# A nanobody on the helical face of a STAS domain

The binder covers a mostly helical surface of a STAS domain-containing protein from Streptomyces, where hydrophobic side chains lie beside lysines and arginines. All structures and binding outcomes here are predicted, not measured.

Target: MVPSGGHSYEHVSDQVTVVTVVGDVDVYTAPYLRELLVELVNHGRVYLVLDMTTVDYLDSTGFGVVVSGLKRVRAHDGRMALVVPDERIRKIFRTTGLIKVFHLFDTVEPAVEFLGREASGVHG

Starting nanobody: QVQLVESGGGLVQAGDSLRVSCAGSGFTFSDSVLGWFRQAPGKEREFVASIYDNGRTNYADSVRGRFTISRDNAESMMYLQMNSLKPEDTAVYYCAADPVPVGDDEFSDFFFYWGQGTQVTVSS

Predicted starting complex, target first:
């Protein structure tokens, strides 16, 4: 587990990494999350669970970092799953029409299992 | 549910004009970056044109000056006016949308939603 602005990660399998997002994700903290995601992808970690269980606030800058992270893993043929139990945060993804693209979950375990299947199989 | 539906494709002669259209639904059309891509037989899909929510446009060098992208946010429609068509323009044309554009990131050409395509065939 490597802290980066309070965020951390754990490689839970050969393929899947859980990133624990801590605190608000806004203009002040989003750069740390961005750098962590860039580093993970650059080291071949492209199946990422973003655990946002404790996130209470996500502004447009923070949302942009999450979207850019998804685009980055998708550009490397990877996948991202989000753990977002807070309905207020989940609504942001619903109202933009991205709920299908982001694969939203209530808890970490189903998200890890989903990505494990994605990483070990051919889509379709 | 997100849908992008292309129309207006067909068979035309070299030098002719053709307008293809894309109807979008299930996402915030007016906030989206919209694009046209094409895929010729045996080739990879390639960028053709894009139009931002503020009206800024980009074009591939191969179509600049001949093609014009436009949007009608009130009707949730995007258009591609294709003039001076060449046999090399023969392709399936795809409508694409990014409903959450992220600033000036290197992923500005990444699109979440794709239509099923419309065939444009230009005979000599």
């Amino acid at each position: 587990m490597v802290p980066s602005g309070g965020h951390s990660y754990e490689h839970v399998s050969d393929q899947v990494t859980v990133v624990t997002v801590v605190g608000d994700v806004d203009v002040y903290t989003a750069p740390y999350l961005r750098e962590l995601l860039v580093e993970l992808v650059n080291h071949g970690r492209v199946y990422l669970v973003l655990d946002m269980t404790t996130v209470d606030y996500l502004d447009s800058t923070g949302f942009g970092v999450v979207v850019s992270g998804l685009k980055r893993v998708r550009a490397h043929d990877g996948r991202m799953a989000l753990v977002v139990p807070d309905e207020r945060i989940r609504k942001i993804f619903r109202t933009t029409g991205l709920i299908k693209v982001f694969h939203l979950f209530d808890t970490v375990e189903p998200a890890v299992e989903f990505l494990g299947r994605e990483a070990s199989g051919v889509h379709g | 549910q997100v849908q992008l539906v292309e129309s207006g494709g067909g068979l035309v002669q070299a030098g002719d004009s053709l307008r293809v259209s894309c109807a979008g639904s299930g996402f915030t059309f007016s906030d989206s970056v919209l694009g046209w891509f094409r895929q010729a037989p045996g080739k990879e899909r390639e960028f053709v044109a894009s139009i931002y929510d503020n009206g800024r446009t980009n074009y591939a060098d191969s179509v600049r000056g001949r093609f014009t992208i436009s949007r009608d946010n009130a009707e949730s429609m995007m258009y591609l006016q294709m003039n001076s068509l060449k046999p090399e323009d023969t392709a399936v044309y795809y409508c694409a949308a990014d409903p959450v554009p992220v600033g000036d990131d290197e992923f500005s050409d990444f699109f979440f939603y794709w239509g099923q395509g419309t065939q444009v065939t230009v005979s000599s």

Numbering is sequential along each chain, with no antibody scheme. Each step alters the current lead, the best design so far, and replacements lie in the binder's CDR3 loop unless noted.

## The hydrophobic patch and its rim

Problem: How does the starting design fare with aspartate in place of Phe107, glutamine in place of Phe110 and tyrosine in place of Phe112?

Solution: It underperforms in silico, with no reliable placement. The original rings all touch target Lys71, with Phe107 also meeting Arg72, Phe110 meeting Arg74, and Phe112 covering Val67, Leu70, Leu98 and Val101. Polar groups probably suit these nonpolar contacts less well.

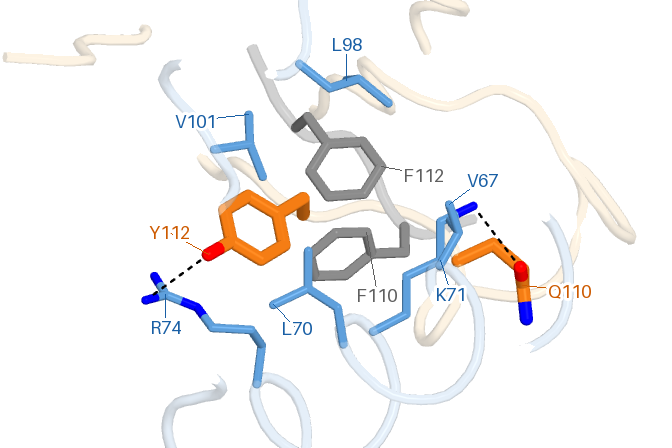
Tyr112 and Gln110 near target Leu70, Lys71 and Arg74, with old side chains gray, new ones orange and target residues blue. Each close-up shows one of several predicted models, with close polar atoms joined by dashes; only those that persist from model to model count as bonds in the text.

Problem: What about tyrosine in place of Phe112 alone?

Solution: This also underperforms in silico and cannot be placed confidently. The only addition is a hydroxyl, which may lack room or a partner among the target's leucines and valines.

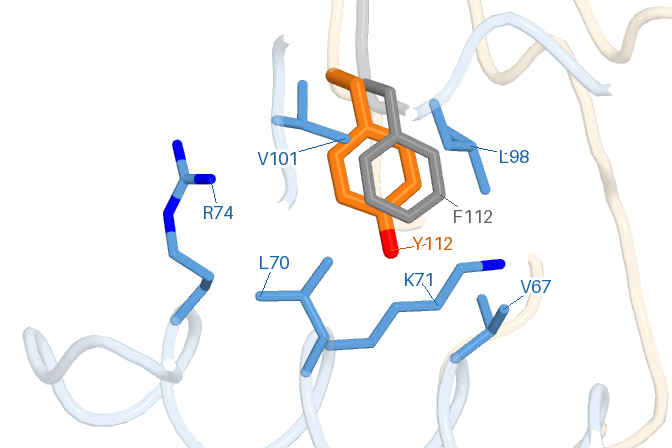
Tyrosine replacing Phe112 near target Val67, Leu70 and Val101.

Problem: What follows from tryptophan in place of Val100, leucine in place of Phe107 and tryptophan in place of Tyr113?

Solution: The variant outperforms the starting design in silico and becomes the current lead. Val100 touches target Phe63, Val67 and Leu98, whereas Trp100 lies against Gly97, Leu98 and Val101, hydrogen-bonds to the Thr96 backbone, and bonds through its own backbone to Lys71. Leu107 adds target Ser68 to Lys71 and Arg72. Trp113 gives up tyrosine's hydrogen bonding to the Gly97 and Leu98 backbone but rests on Lys100 as well as Val101. This step cannot apportion the credit.

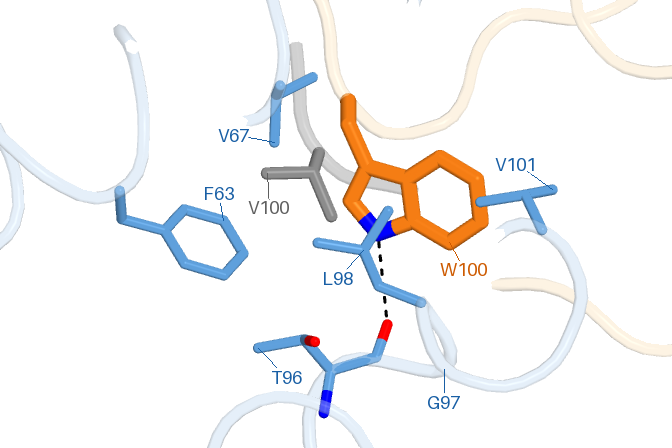
Tryptophan replacing Val100 near target Thr96, Gly97 and Leu98.

Problem: How does threonine in place of Val102 compare?

Solution: It outperforms the current lead in silico and is kept. Threonine retains valine's contact with target Val67 and Ser68, also touches Gly64, and hydrogen-bonds to Ser68. A similar shape with a hydroxyl seems to suit this partly polar spot. Nearby, binder Asp104 gains a hydrogen bond to Ser68, and Glu106 a salt bridge with target Arg34.

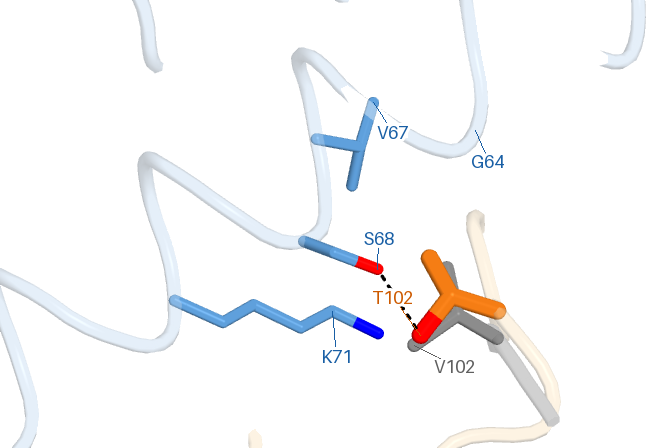
Threonine replacing Val102 beside target Gly64, Val67 and Ser68.

Problem: What does phenylalanine in place of Trp100 do?

Solution: It underperforms in silico by a wide margin, leaving the binding mode uncertain. The smaller ring has no NH to offer the target's Thr96 backbone and probably covers Leu98 and Val101 less fully.

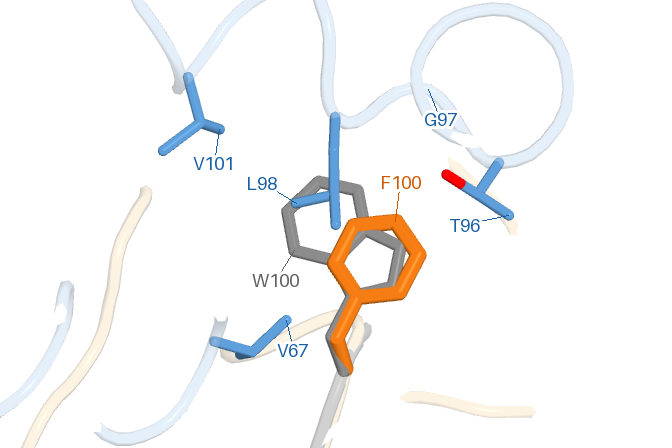
Phenylalanine replacing Trp100 near target Thr96, Leu98 and Val101.

## Around the target's lysines

Problem: What is the effect of asparagine in place of Asp98?

Solution: The design underperforms heavily in silico, and its position becomes doubtful. Asp98 forms a salt bridge with target Lys71. Asparagine is similar in size but neutral, so the charge appears to matter.

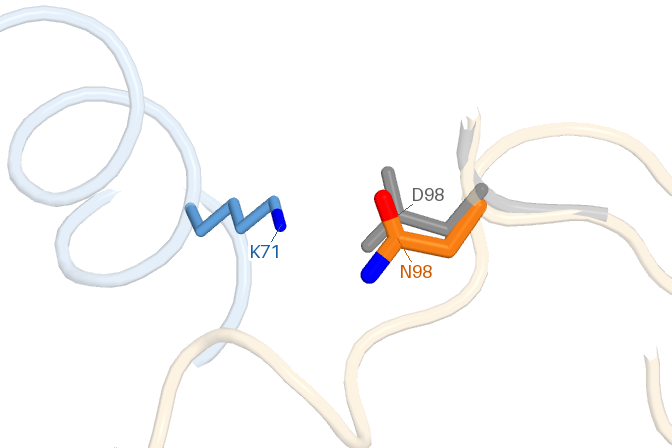
Asparagine replacing Asp98 near target Lys71, overlaid on the earlier pose.

Problem: How does tyrosine in place of Trp113 fare?

Solution: It underperforms sharply in silico, without a dependable pose. Trp113 lies across target Lys100 and Val101, which a smaller ring may cover less well. Tyrosine forms hydrogen bonds here in the starting design, so the preference may depend on the other replacements since made.

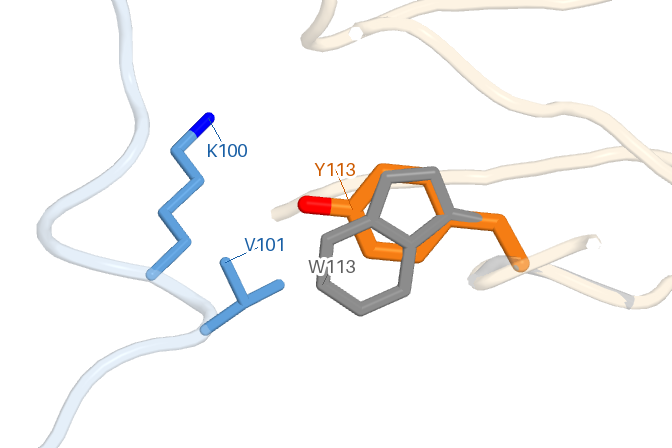
Tyrosine replacing Trp113 near target Lys100 and Val101, overlaid on the earlier pose.

## Along the Ser68 helix

Problem: What happens with glutamine in place of Asp98, methionine in place of Pro101 and tyrosine in place of Thr102?

Solution: The combination greatly underperforms in silico, and no convincing complex emerges. Glutamine cannot keep the salt bridge to target Lys71, and tyrosine may crowd the helix at Gly64. Pro101 only grazes Lys71, but its rigidity may shape the loop.

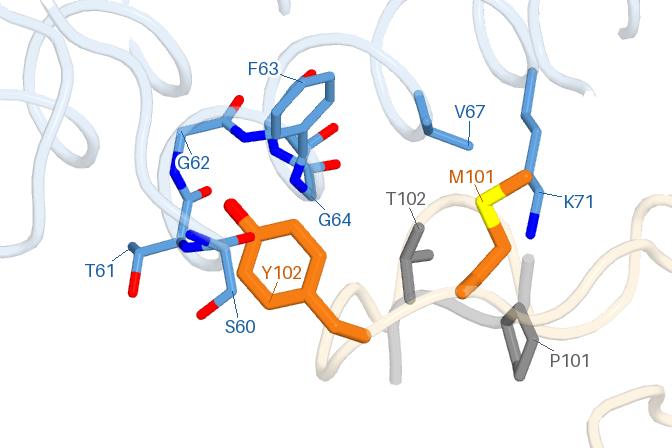
Tyr102 and Met101 near target Gly64, Val67 and Lys71, overlaid on the earlier pose.

Problem: What comes of leucine in place of Gly26 in CDR1, valine in place of Thr102 and asparagine in place of Leu107?

Solution: In silico, this underperforms severely, with no settled orientation. Gly26 hydrogen-bonds through its backbone to target Lys100, which a side chain could disturb. Valine cannot hydrogen-bond to Ser68, and asparagine offers little nonpolar surface to Lys71 and Arg72. An earlier lead carries Val102, so that replacement is unlikely to explain everything.

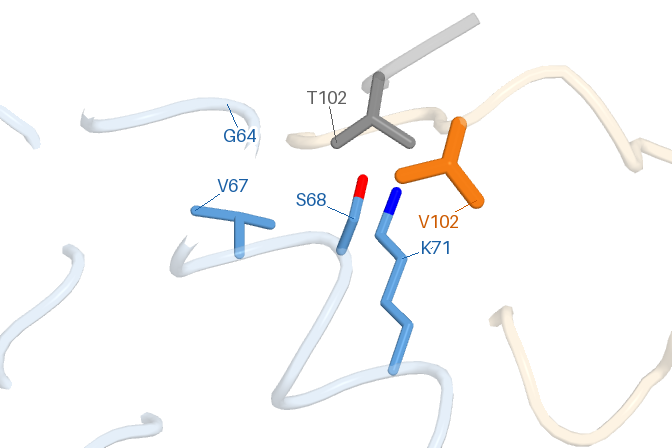
Valine replacing Thr102 near target Val67 and Ser68, overlaid on the earlier pose.

Problem: How does the binder fare with phenylalanine in place of Glu106, leucine in place of Phe110 and proline in place of Phe112?

Solution: It underperforms markedly in silico and lacks a trustworthy fit. Gone are Glu106's charge pairing with target Arg34 and Arg72, the ring against Lys71 and Arg74, and the ring against Leu70 and Val101. Any of these losses could contribute.

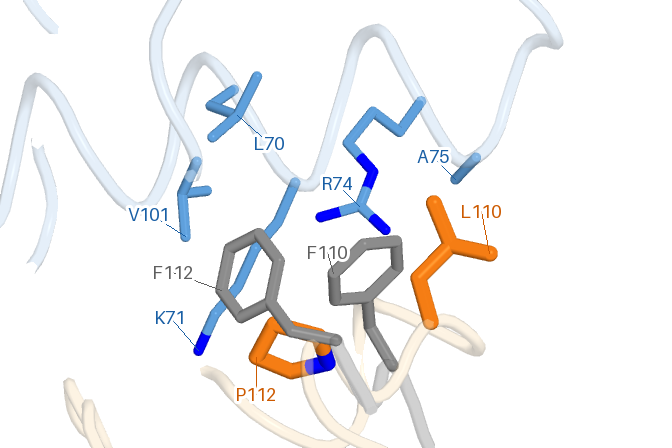
Leu110 and Pro112 near target Leu70, Lys71 and Arg74.

Problem: What about asparagine in place of Asp98, glutamate in place of Thr102 and tyrosine in place of Trp113?

Solution: This set underperforms by a long way in silico, with docking unresolved. Asn98 and Tyr113 each do so alone, which obscures any effect of putting a long, charged side chain by target Val67 and Ser68.

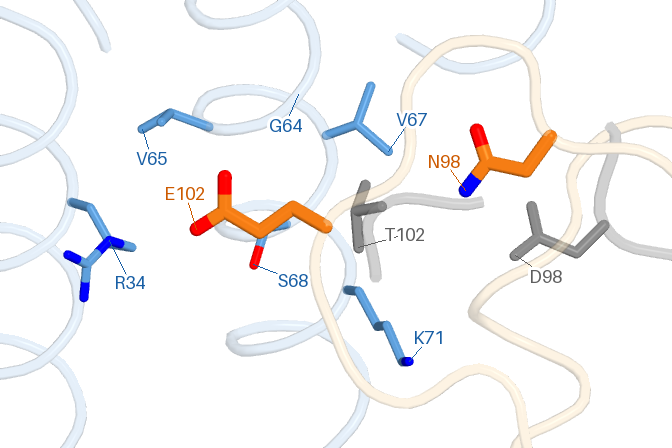
Glu102 and Asn98 near target Arg34, Ser68 and Lys71.

## The acidic stretch and its neighbors

Problem: What results from aspartate in place of Gly103, glutamate in place of Asp105 and glycine in place of Asp109?

Solution: The variant outperforms the current lead in silico and succeeds it. None of these positions touches the target consistently, before or after, so their contacts do not explain the gain. A shift in loop shape is possible: binder Asp104 now forms salt bridges with target Arg34 and Arg72.

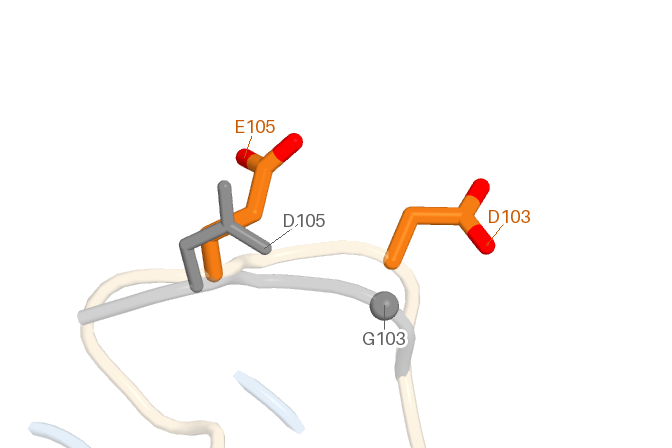
Asp103 and Glu105, with no target residue close enough to draw.

Problem: How do arginine in place of Gly26 in CDR1, leucine in place of Pro101 and phenylalanine in place of Asp104 compare?

Solution: Together they underperform drastically in silico, leaving the placement unclear. Phenylalanine cannot reproduce Asp104's bonds to target Arg34, Arg72 and Ser68. Arginine may repel target Lys100, and losing proline may loosen the loop.

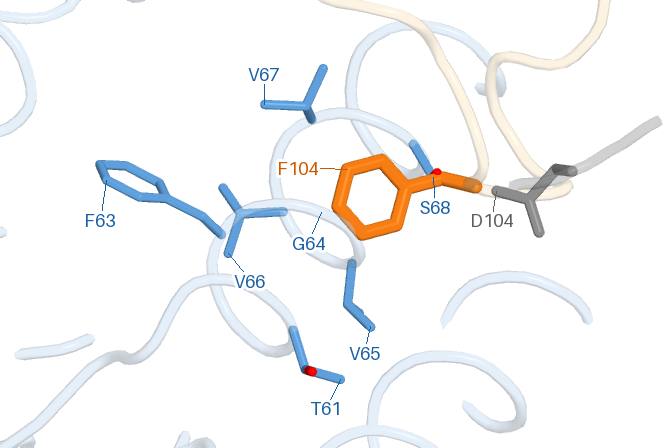
Phenylalanine replacing Asp104 near target Gly64, Val67 and Ser68, overlaid on the earlier pose.

Problem: What follows from lysine in place of Gly26 in CDR1, glycine in place of Glu106 and asparagine in place of Phe112?

Solution: The design underperforms steeply in silico, with no credible pose. Likely causes include positive charge near target Lys100, the lost salt bridge to Arg72, and a polar amide where a ring meets Leu70 and Val101.

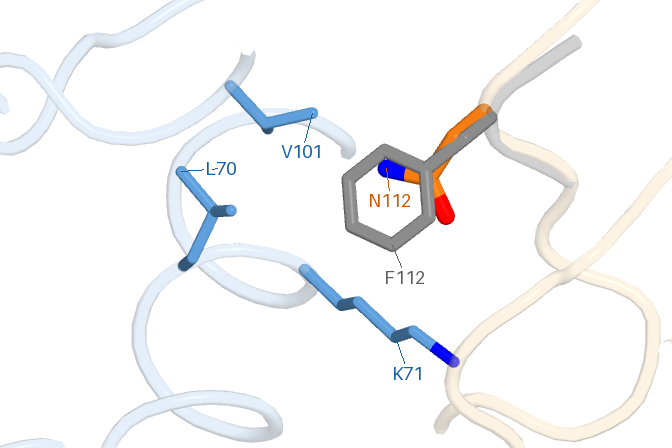
Asparagine replacing Phe112 near target Leu70, Lys71 and Val101.

Problem: What happens with threonine in place of Asp98, isoleucine in place of Asp104 and leucine in place of Phe112?

Solution: In silico, it underperforms by a large margin, and the arrangement is uncertain. The acids that pair with target Lys71, Arg34 and Arg72 are removed, so the result cannot show whether leucine alone would serve against Leu70 and Val101.

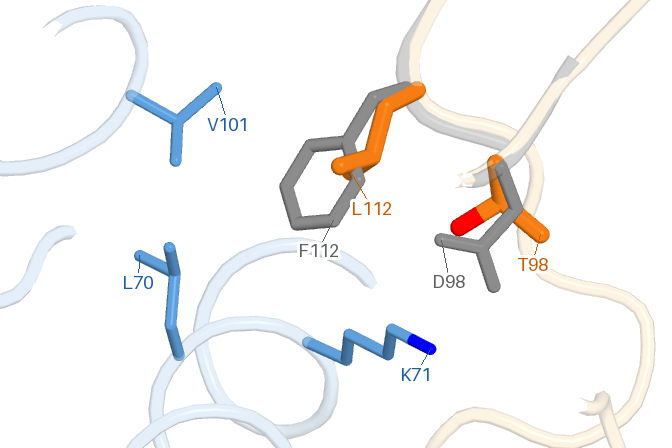
Leu112 and Thr98 near target Leu70, Lys71 and Val101, overlaid on the earlier pose.

## What this target wants

The best design carries Trp100, Thr102, Asp103, Glu105, Leu107, Gly109 and Trp113. It far outperforms the starting design in silico, with a moderately confident predicted interface.

Final nanobody: QVQLVESGGGLVQAGDSLRVSCAGSGFTFSDSVLGWFRQAPGKEREFVASIYDNGRTNYADSVRGRFTISRDNAESMMYLQMNSLKPEDTAVYYCAADPWPTDDEELSGFFFWWGQGTQVTVSS

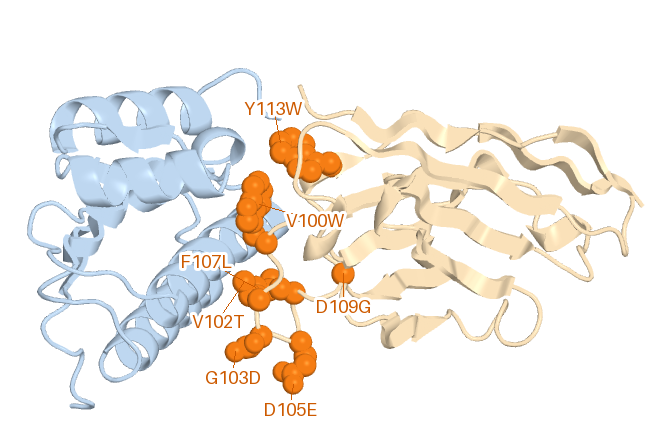
The final complex, with the target pale blue, the binder pale orange and side chains that differ from the start as orange spheres.

The predictions favor large aromatic side chains around target Val101: binder Trp100, which also bonds to the Thr96 backbone, Phe112 beside Leu70, and Trp113 beside Lys100. They also favor a negative charge at binder position 98, facing target Lys71, and a small hydroxyl-bearing residue at 102, facing Ser68. Single replacements support each of these preferences.

Evidence from combined replacements is weaker. It suggests keeping binder Asp104 and Glu106 opposite the target's arginines, nonpolar Leu107 and Phe110 along Lys71, Gly26 near Lys100, and Pro101 within the loop.

The changes to avoid, on these predictions, are neutralizing the binder's interface acids, shrinking its tryptophans and adding polarity at position 112.